The target here is an intracellular proteinase inhibitor related protein from Natronoarchaeaceae that contains a CARDB domain, and the sequence below may be only one domain of it. The site is a mostly β-strand surface, with a nonpolar patch in the middle and charged residues around it. The binder is an antibody Fv, made of a heavy-chain and a light-chain variable domain. What I call binding here is a computed prediction, as are the structures; none of it was measured. Residues are numbered straight along each chain, not by an antibody scheme.

Target sequence: MSLEPALSATIDRDVTFRLTVTNAGSTPVELTFRDGRRADIVVYGATTDEECWRWSDGKLFTQAIERVTLAPGDQFEREYVWSDPPSGEYVAVAALTADEDVTARVAVTI

Starting design, heavy-chain then light-chain: VH: EVQLLESGGGLVQPGGSLRLSCAASGFLSKAYAISWVRQAPGKGLEWVSAILDVFDVTYYADSVKGRFTISRDNSKNTLYLQMNSLRAEDTAVYYCAREGSVLNLGLALWGRGTLVTVSS VL: QSVLTQPPSVSAAPGQKVTISCSGSSSNIGRYDVSWYQQLPGTAPKLLIYDNNKRPSGIPDRFSGSKSGTSATLGITGLQTGDEADYYCGTSGNSSDYVVFGGGTKLTVL

The two are predicted to dock like this:
Amino acid sequence: MSLEPALSATIDRDVTFRLTVTNAGSTPVELTFRDGRRADIVVYGATTDEECWRWSDGKLFTQAIERVTLAPGDQFEREYVWSDPPSGEYVAVAALTADEDVTARVAVTI
Amino acid sequence: EVQLLESGGGLVQPGGSLRLSCAASGFLSKAYAISWVRQAPGKGLEWVSAILDVFDVTYYADSVKGRFTISRDNSKNTLYLQMNSLRAEDTAVYYCAREGSVLNLGLALWGRGTLVTVSS
Amino acid sequence: QSVLTQPPSVSAAPGQKVTISCSGSSSNIGRYDVSWYQQLPGTAPKLLIYDNNKRPSGIPDRFSGSKSGTSATLGITGLQTGDEADYYCGTSGNSSDYVVFGGGTKLTVL
Repeated sequence: MSLEPALSATIDRDVTFRLTVTNAGSTPVELTFRDGRRADIVVYGATTDEECWRWSDGKLFTQAIERVTLAPGDQFEREYVWSDPPSGEYVAVAALTADEDVTARVAVTI
Repeated sequence: EVQLLESGGGLVQPGGSLRLSCAASGFLSKAYAISWVRQAPGKGLEWVSAILDVFDVTYYADSVKGRFTISRDNSKNTLYLQMNSLRAEDTAVYYCAREGSVLNLGLALWGRGTLVTVSS
Repeated sequence: QSVLTQPPSVSAAPGQKVTISCSGSSSNIGRYDVSWYQQLPGTAPKLLIYDNNKRPSGIPDRFSGSKSGTSATLGITGLQTGDEADYYCGTSGNSSDYVVFGGGTKLTVL
């Protein structure tokens, strides 16, 4: 297992999610992105299972395939801001929009 | 309370195919991973495959990759495992199992299992 | 072969305490939370411990878990003959790279 994803959340007035994907292996890894999102994140209510927020909603992205090489120890990073979220218990799920199946999840209490 | 029930096991020849089903009697969240786990007679547990429906993400153990396909039919609240090109070493009891919650990262819910025997 | 190493068997008398170890690496136990499963003869596995040290509802407090570095331990106190079973450690994280189990430990209550 060479790719190590992680998702964290910093809670203030808004919630800032940080996705990192680290090449923890000893050889380069090529990521093949399917579109210009490169990654996306969706938030669900922890007890309701309703989709509460999706970063990509209402946005437009290229459909171009791009390849990015991660040397050993390098990271792919993205930040997402969920503005003015209601109080509650949530789970966020992030994934690369890439051929490489990489996901991370984090629980959030607001 | 969610309950899981596997079916579709049986006797099959090497090179054959079977489709296993896992019916859920309760809610299956898109944010939860649901797995197939198998246990060969007298052996330990071996994770086989998982699905995380929210991004159409599927995972496979190397031993089954390219031969098995996991899928989900949310209208029937059912998980499937399509097993092709079966081999003797695929003989096992197959369980479906789900996380208790995203905050509970263990496989909290298990079905009773269904036996697959691959033999001439 | 299992990525996570457990002793093949342990034994103790009724009323005693036993521990079952689970050794891994920085890429699994060092990174992901540990769960423990009990499998009584002829039955499906049952979750005993999740998130390293937490018990699901209905699991008595004589079952305990801990994690340190790249190793985890299941503790069972007040052994009962009904505890005779196979015990598996396993990992799954907030990131869904893969799921692994230990090779299992047969507990015999003498």

On the target, V42, V91, V93, A94 and A95 make up much of the nonpolar surface. E4, D49 and D101 offer negative charge, and R105 offers positive charge. "The template" below means the best design so far, beginning with the starting one, and every new design was built from it and compared with it.

The first design carried three substitutions: heavy-chain V57I (CDR-H2), heavy-chain V102I (CDR-H3) and light-chain R31Y (CDR-L1). In the template, V57 touched the target's D101 and T103, V102 touched V91, and R31 made a salt bridge with E4. Seemingly, the triple variant's affinity for the target was much higher than the template's, so it became the new template. I102 now reached V91, V93 and R105, while Y31 lay against E4 and P5 and hydrogen-bonded to the backbone of P5. I57 kept only D101. The larger I102 probably covered more nonpolar surface, but the three changes can't be separated.

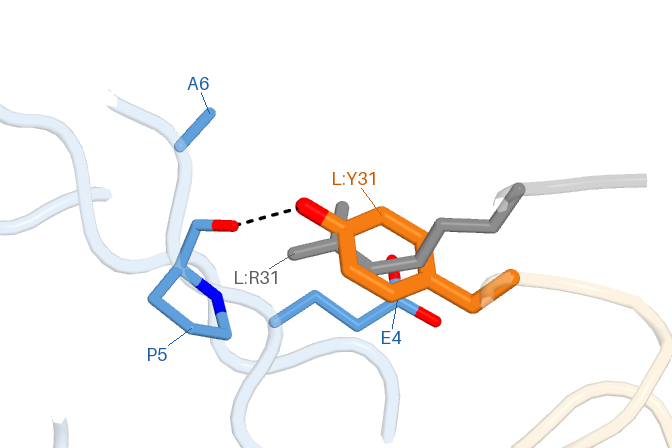
Close-up of light-chain R31Y, with the old side chain in gray, the new one in orange and target residues E4, P5 and A6 in blue. Only one of the repeated predictions is pictured each time, with dashes for its possible hydrogen bonds; a bond that most other predictions lack is treated as absent in the text.

Next came heavy-chain V54I (CDR-H2) with light-chain Y31R. V54 sat against the target's V42 and Y44, and Y31 had the P5 contacts just described. Against the template, the pair was predicted to leave a poorer binder, so the template stayed. I54 added V93 and a backbone hydrogen bond to the target's R54, and R31 regained its salt bridge with E4 while keeping P5. Heavy-chain L103 lost its contact with A107. Those local gains don't explain the drop.

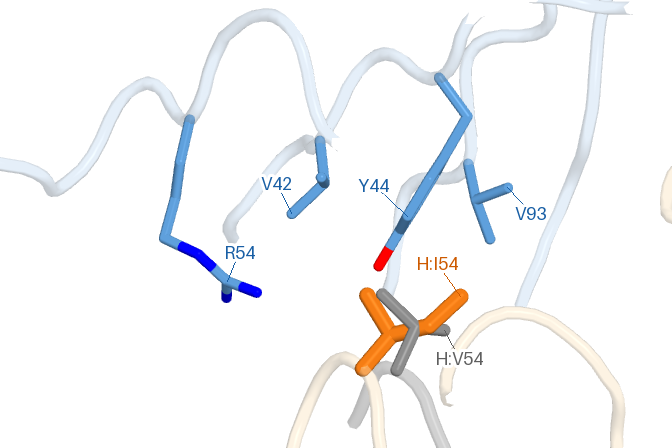
Close-up of heavy-chain V54I, with target residues V42, Y44, R54 and V93.

Another design combined heavy-chain Y32W (CDR-H1), light-chain Y32S (CDR-L1) and light-chain S95N (CDR-L3). Heavy-chain Y32 had no steady contact, light-chain Y32 only grazed L3 and P5, and S95 only grazed D101. Computed Y32W, Y32S and S95N vs. the template; outcome strongly negative for binding, and the template was kept. W32 reached D49, S32 touched nothing steadily, and N95 brushed M1 and D101. Losing the light-chain aromatic may have exposed some nonpolar surface, but the contacts don't account for so large a fall.

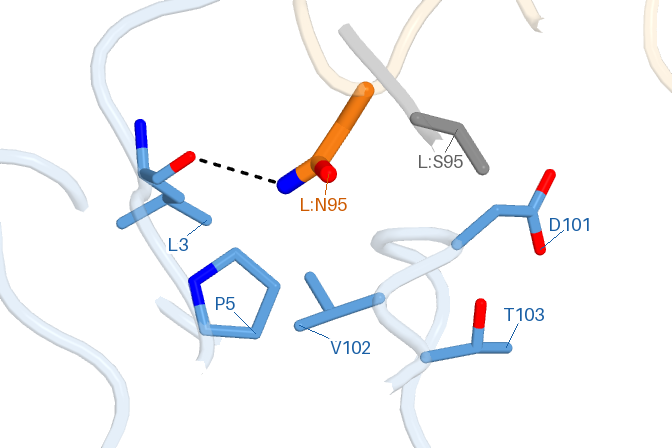
Close-up of light-chain S95N, with target residues L3, P5, D101, V102 and T103.

The following design paired heavy-chain D56G (CDR-H2) with heavy-chain G100L (CDR-H3). Neither old residue had a steady target contact. The sequence containing D56G and G100L was predicted to bind the target more tightly, and it became the template. Neither new residue touched the target either. The one gain was elsewhere, where the heavy-chain S29 side chain hydrogen-bonded to the backbone of D49. Any benefit was therefore probably indirect, and the contacts don't say which substitution supplied it.

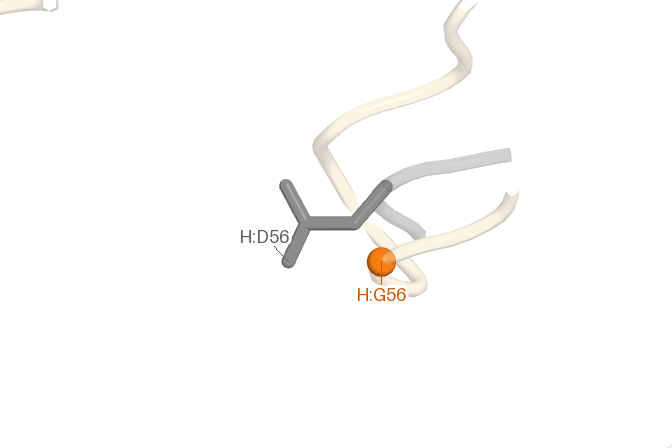
Close-up of heavy-chain D56G, where no target residue is close enough to be drawn.

Then came heavy-chain F55I (CDR-H2) with light-chain Y98D (CDR-L3). F55 covered D40, V42, V93, A94 and A95, and Y98 hydrogen-bonded to R105. Seemingly, the F55I and Y98D variant's affinity was far lower than the template's, and the template stood. I55 kept V93, A94 and A95 but lost D40 and V42, and D98 made no steady contact. Several heavy-chain contacts with D49 also went, although E99 gained a salt bridge with R105. The smaller I55 likely covered less of the nonpolar patch, with Y98D possibly adding to the loss.

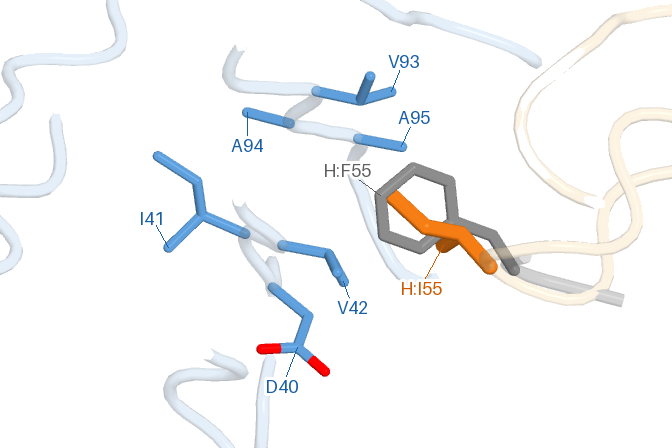
Close-up of heavy-chain F55I, with target residues D40, I41, V42, V93, A94 and A95.

Two CDR-L1 substitutions followed, light-chain S27G and Y31P. S27 only grazed S2, while Y31 touched E4 and P5 and hydrogen-bonded to the P5 backbone. Against the template, S27G with Y31P was predicted to leave the binder a poorer one, so nothing was carried forward. G27 still grazed S2, but P31 kept only E4. Proline is rigid and may have held the loop in a less suitable shape.

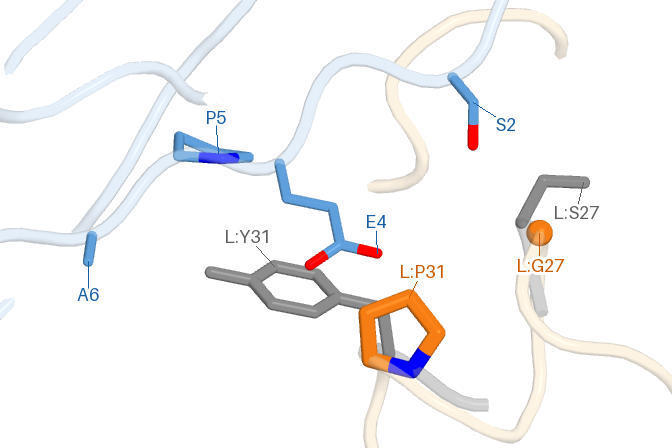
Close-up of light-chain Y31P and S27G, with target residues S2, E4, P5 and A6.

The next design held heavy-chain L103P (CDR-H3) and light-chain Y32I. L103 touched V91 and V106, and light-chain Y32 grazed L3 and P5. Computed L103P and Y32I vs. the template; outcome heavily negative for binding, with the template unchanged. P103 touched V91 and R105 but not V106, and I32 had no steady contact. Heavy-chain F27 picked up T47 and T48, and K30 made a backbone hydrogen bond to D49, while S29 and Y32 lost their bonds to D49. A rigid proline probably disturbed CDR-H3, though Y32I may share the blame.

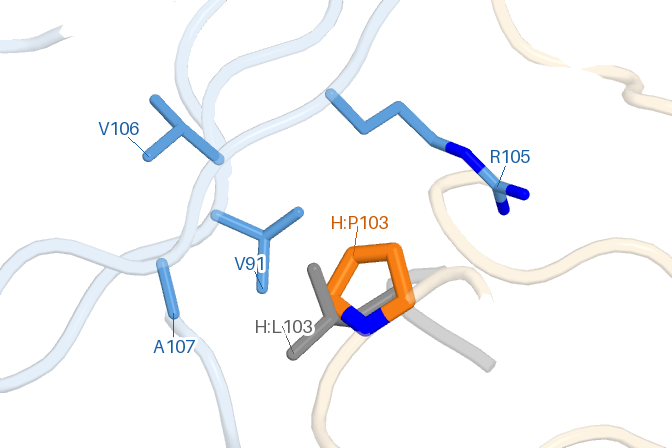
Close-up of heavy-chain L103P, with target residues V91, R105, V106 and A107.

Position 55 came up again in a design with heavy-chain F55R and light-chain S26D (CDR-L1). F55 covered the same patch as before, and S26 grazed E4. The sequence containing F55R and S26D was predicted to bind the target much more loosely, and the template was retained. The model gave no reliable placement for this complex, so its new contacts can't be read. A charged arginine is likely a poor match for a surface made largely of valine and alanine.

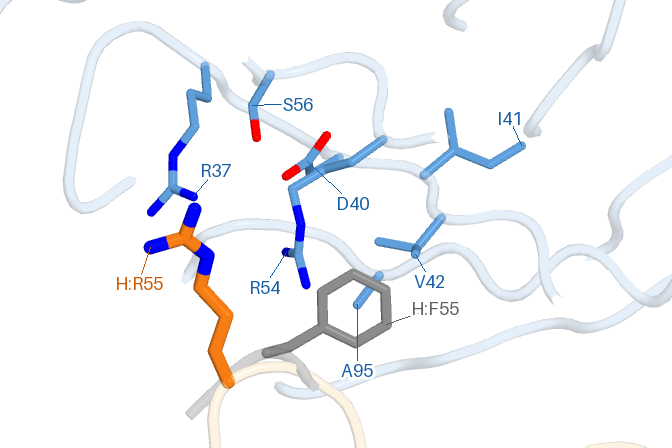
Close-up of heavy-chain F55R, laid onto the earlier design's pose, with target residues R37, D40, I41, V42, R54, S56 and A95.

Heavy-chain L52W (CDR-H2), heavy-chain F55M and light-chain Y32I were then combined. L52 grazed T103 and R105, F55 covered its usual patch, and light-chain Y32 grazed L3 and P5. Seemingly, this triple variant's affinity was lower than the template's, so the template remained. W52 gained firm contact with V93, T103 and R105, and M55 kept every contact F55 had. V54 also gained V93, and E99 gained a salt bridge with R105. Only light-chain I32 lost its slight contacts, so the contacts leave the result largely unexplained.

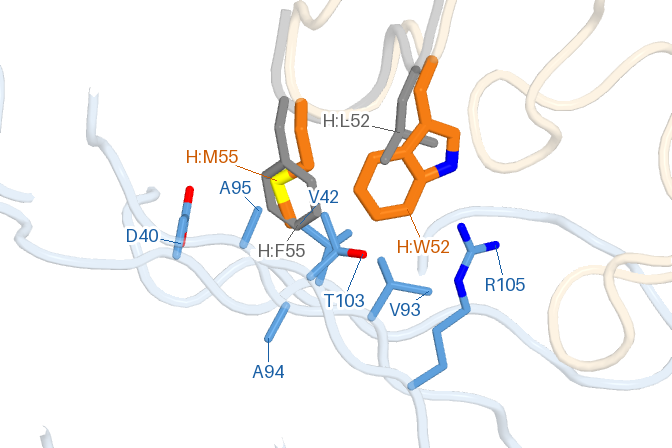
Close-up of heavy-chain F55M and L52W, with target residues D40, V42, V93, A94, A95, T103 and R105.

Another design changed three heavy-chain residues with V54R, E99W and I102S. V54 touched V42 and Y44 and made a backbone hydrogen bond to the target's R54. E99 grazed R105. I102 touched Y44, D49 and V91 and made a backbone hydrogen bond to R105. Against the template, V54R, E99W and I102S were predicted to leave a much poorer binder, and the template held. No trustworthy arrangement came out of the model. The binder's new arginine probably repelled the target's R54, but the other two substitutions may have hurt as well.

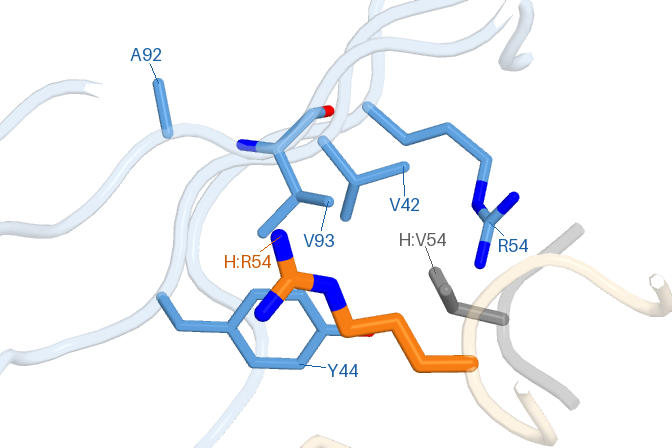
Close-up of heavy-chain V54R, laid onto the earlier design's pose, with target residues V42, Y44, R54, A92 and V93.

Heavy-chain Y59R (CDR-H2) and L105Q (CDR-H3) came together next. Y59 touched D101 and its side chain hydrogen-bonded to the D101 backbone, while the binder's L105 lay against the target's R105. Computed Y59R and L105Q vs. the template; outcome negative for binding, so the template stayed put. R59 formed a salt bridge with D101, Q105 kept its contact, and E99 gained a salt bridge with R105. However, F27 lost D49 and S29 lost its hydrogen bond there. The added charge pairs evidently didn't make up for the rest, perhaps because of those losses.

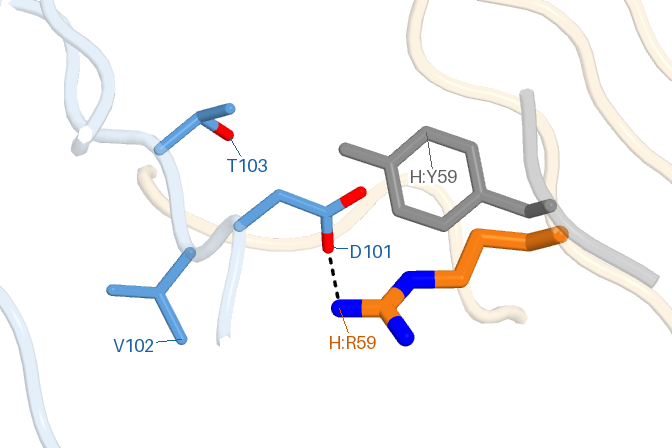
Close-up of heavy-chain Y59R, with target residues D101, V102 and T103.

Heavy-chain E99D was then paired with light-chain Y31I. E99 grazed R105, and Y31 had its E4 and P5 contacts. The sequence containing E99D and Y31I was predicted to bind the target with about the same tightness, and the template was not replaced. D99 had no steady contact, probably because its side chain is shorter. I31 touched S2 and E4 but lost P5, and heavy-chain F27 gained E50.

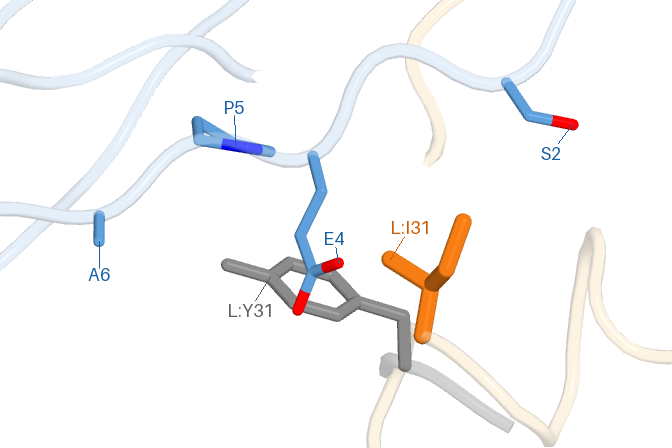
Close-up of light-chain Y31I, with target residues S2, E4, P5 and A6.

Next were heavy-chain I57V and I102L. I57 touched D101, and I102 touched Y44, D49 and V91 with its backbone bond to R105. Seemingly, the I57V and I102L variant's affinity was lower than the template's, so the template was kept. Both new residues held all of those contacts. A31 even gained a backbone hydrogen bond to R105, and E99 a salt bridge with it. The contacts offer no explanation.

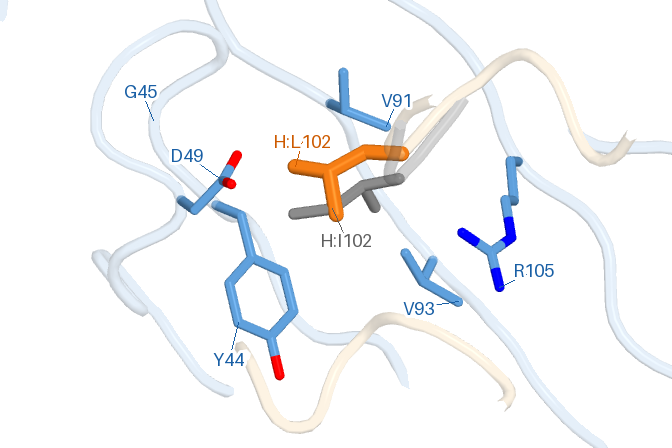
Close-up of heavy-chain I102L, with target residues Y44, G45, D49, V91, V93 and R105.

A further design joined heavy-chain V54H to light-chain Y31R. V54 and Y31 had the template contacts already described. Against the template, V54H with Y31R was predicted to leave a far poorer binder, and the template stayed in place. H54 added V93 and a hydrogen bond to Y44, and R31 made its salt bridge with E4. But the whole pose shifted: L52 gained T103 and F55 gained I41, while F27 and S29 lost D49 contacts and I57 lost D101. The shift probably cost more than the new polar contacts gave.

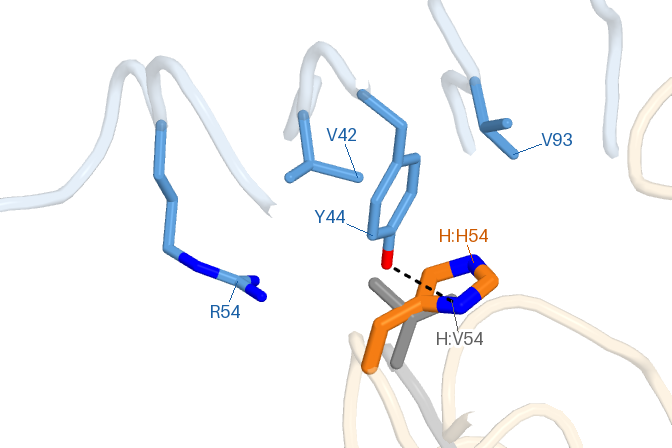
Close-up of heavy-chain V54H, with target residues V42, Y44, R54 and V93.

Heavy-chain A31G (CDR-H1) was combined with heavy-chain Y59W. A31 touched Y44, and Y59 touched D101 and hydrogen-bonded to its backbone. Computed A31G and Y59W vs. the template; outcome positive for binding, and this design became the template. G31 made a backbone hydrogen bond to Y44. W59 kept both D101 interactions and added T103. F27 also gained E50, and E99 a salt bridge with R105. The larger aromatic surface of tryptophan likely helped, but A31G can't be ruled out as the source.

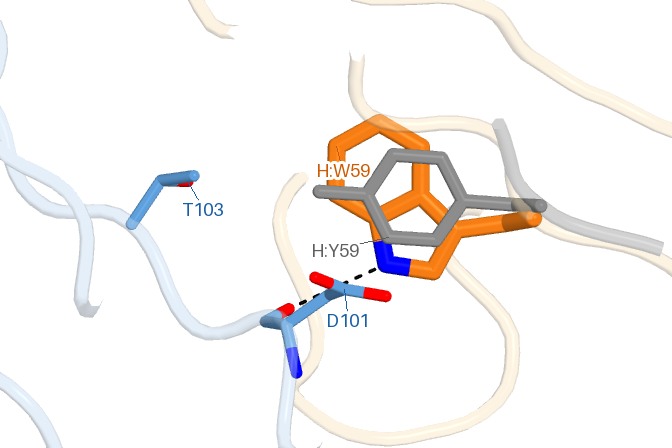
Close-up of heavy-chain Y59W, with target residues D101 and T103.

That last design was the best overall, and was predicted to bind far better than the starting one. It carried heavy-chain A31G, D56G, V57I, Y59W, G100L and V102I, plus light-chain R31Y.

Best design, heavy-chain then light-chain: VH: EVQLLESGGGLVQPGGSLRLSCAASGFLSKGYAISWVRQAPGKGLEWVSAILDVFGITWYADSVKGRFTISRDNSKNTLYLQMNSLRAEDTAVYYCARELSILNLGLALWGRGTLVTVSS VL: QSVLTQPPSVSAAPGQKVTISCSGSSSNIGYYDVSWYQQLPGTAPKLLIYDNNKRPSGIPDRFSGSKSGTSATLGITGLQTGDEADYYCGTSGNSSDYVVFGGGTKLTVL

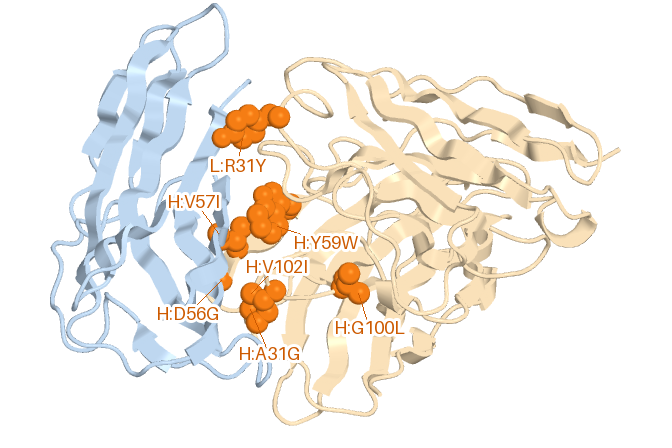
The whole final complex, with the target in pale blue, the binder in pale orange and the side chains that differ from the start as orange spheres.

So what does this target want from a binder? The predictions favor a nonpolar heavy-chain core. F55 sits on the V42, V93, A94 and A95 patch, and I, R and M there all appeared in weaker designs, so keep the phenylalanine. Keep V54 small and nonpolar, since I, H and R all came with losses, even when contacts were added. I57 and I102 are the favored choices at their positions, and L103 is better not swapped for proline.

Around that core, the predictions favor a large aromatic at heavy-chain 59 against D101 and T103, with S29 and Y32 kept for D49. On the light chain, Y98 is worth keeping for R105, and Y32 for its slight contacts near L3 and P5. Y31 suits E4 and P5, though isoleucine came out level when paired with E99D.

Avoid putting charge into the nonpolar patch, and don't count on a new salt bridge to rescue a design. Arginine at light-chain 31 paired with E4, and arginine at heavy-chain 59 paired with D101, yet both turned up in weaker designs. The E99 salt bridge with R105 appeared in better and worse designs alike. Nearly all of these substitutions were tested in groups, so treat each position's lesson as a lead to test alone.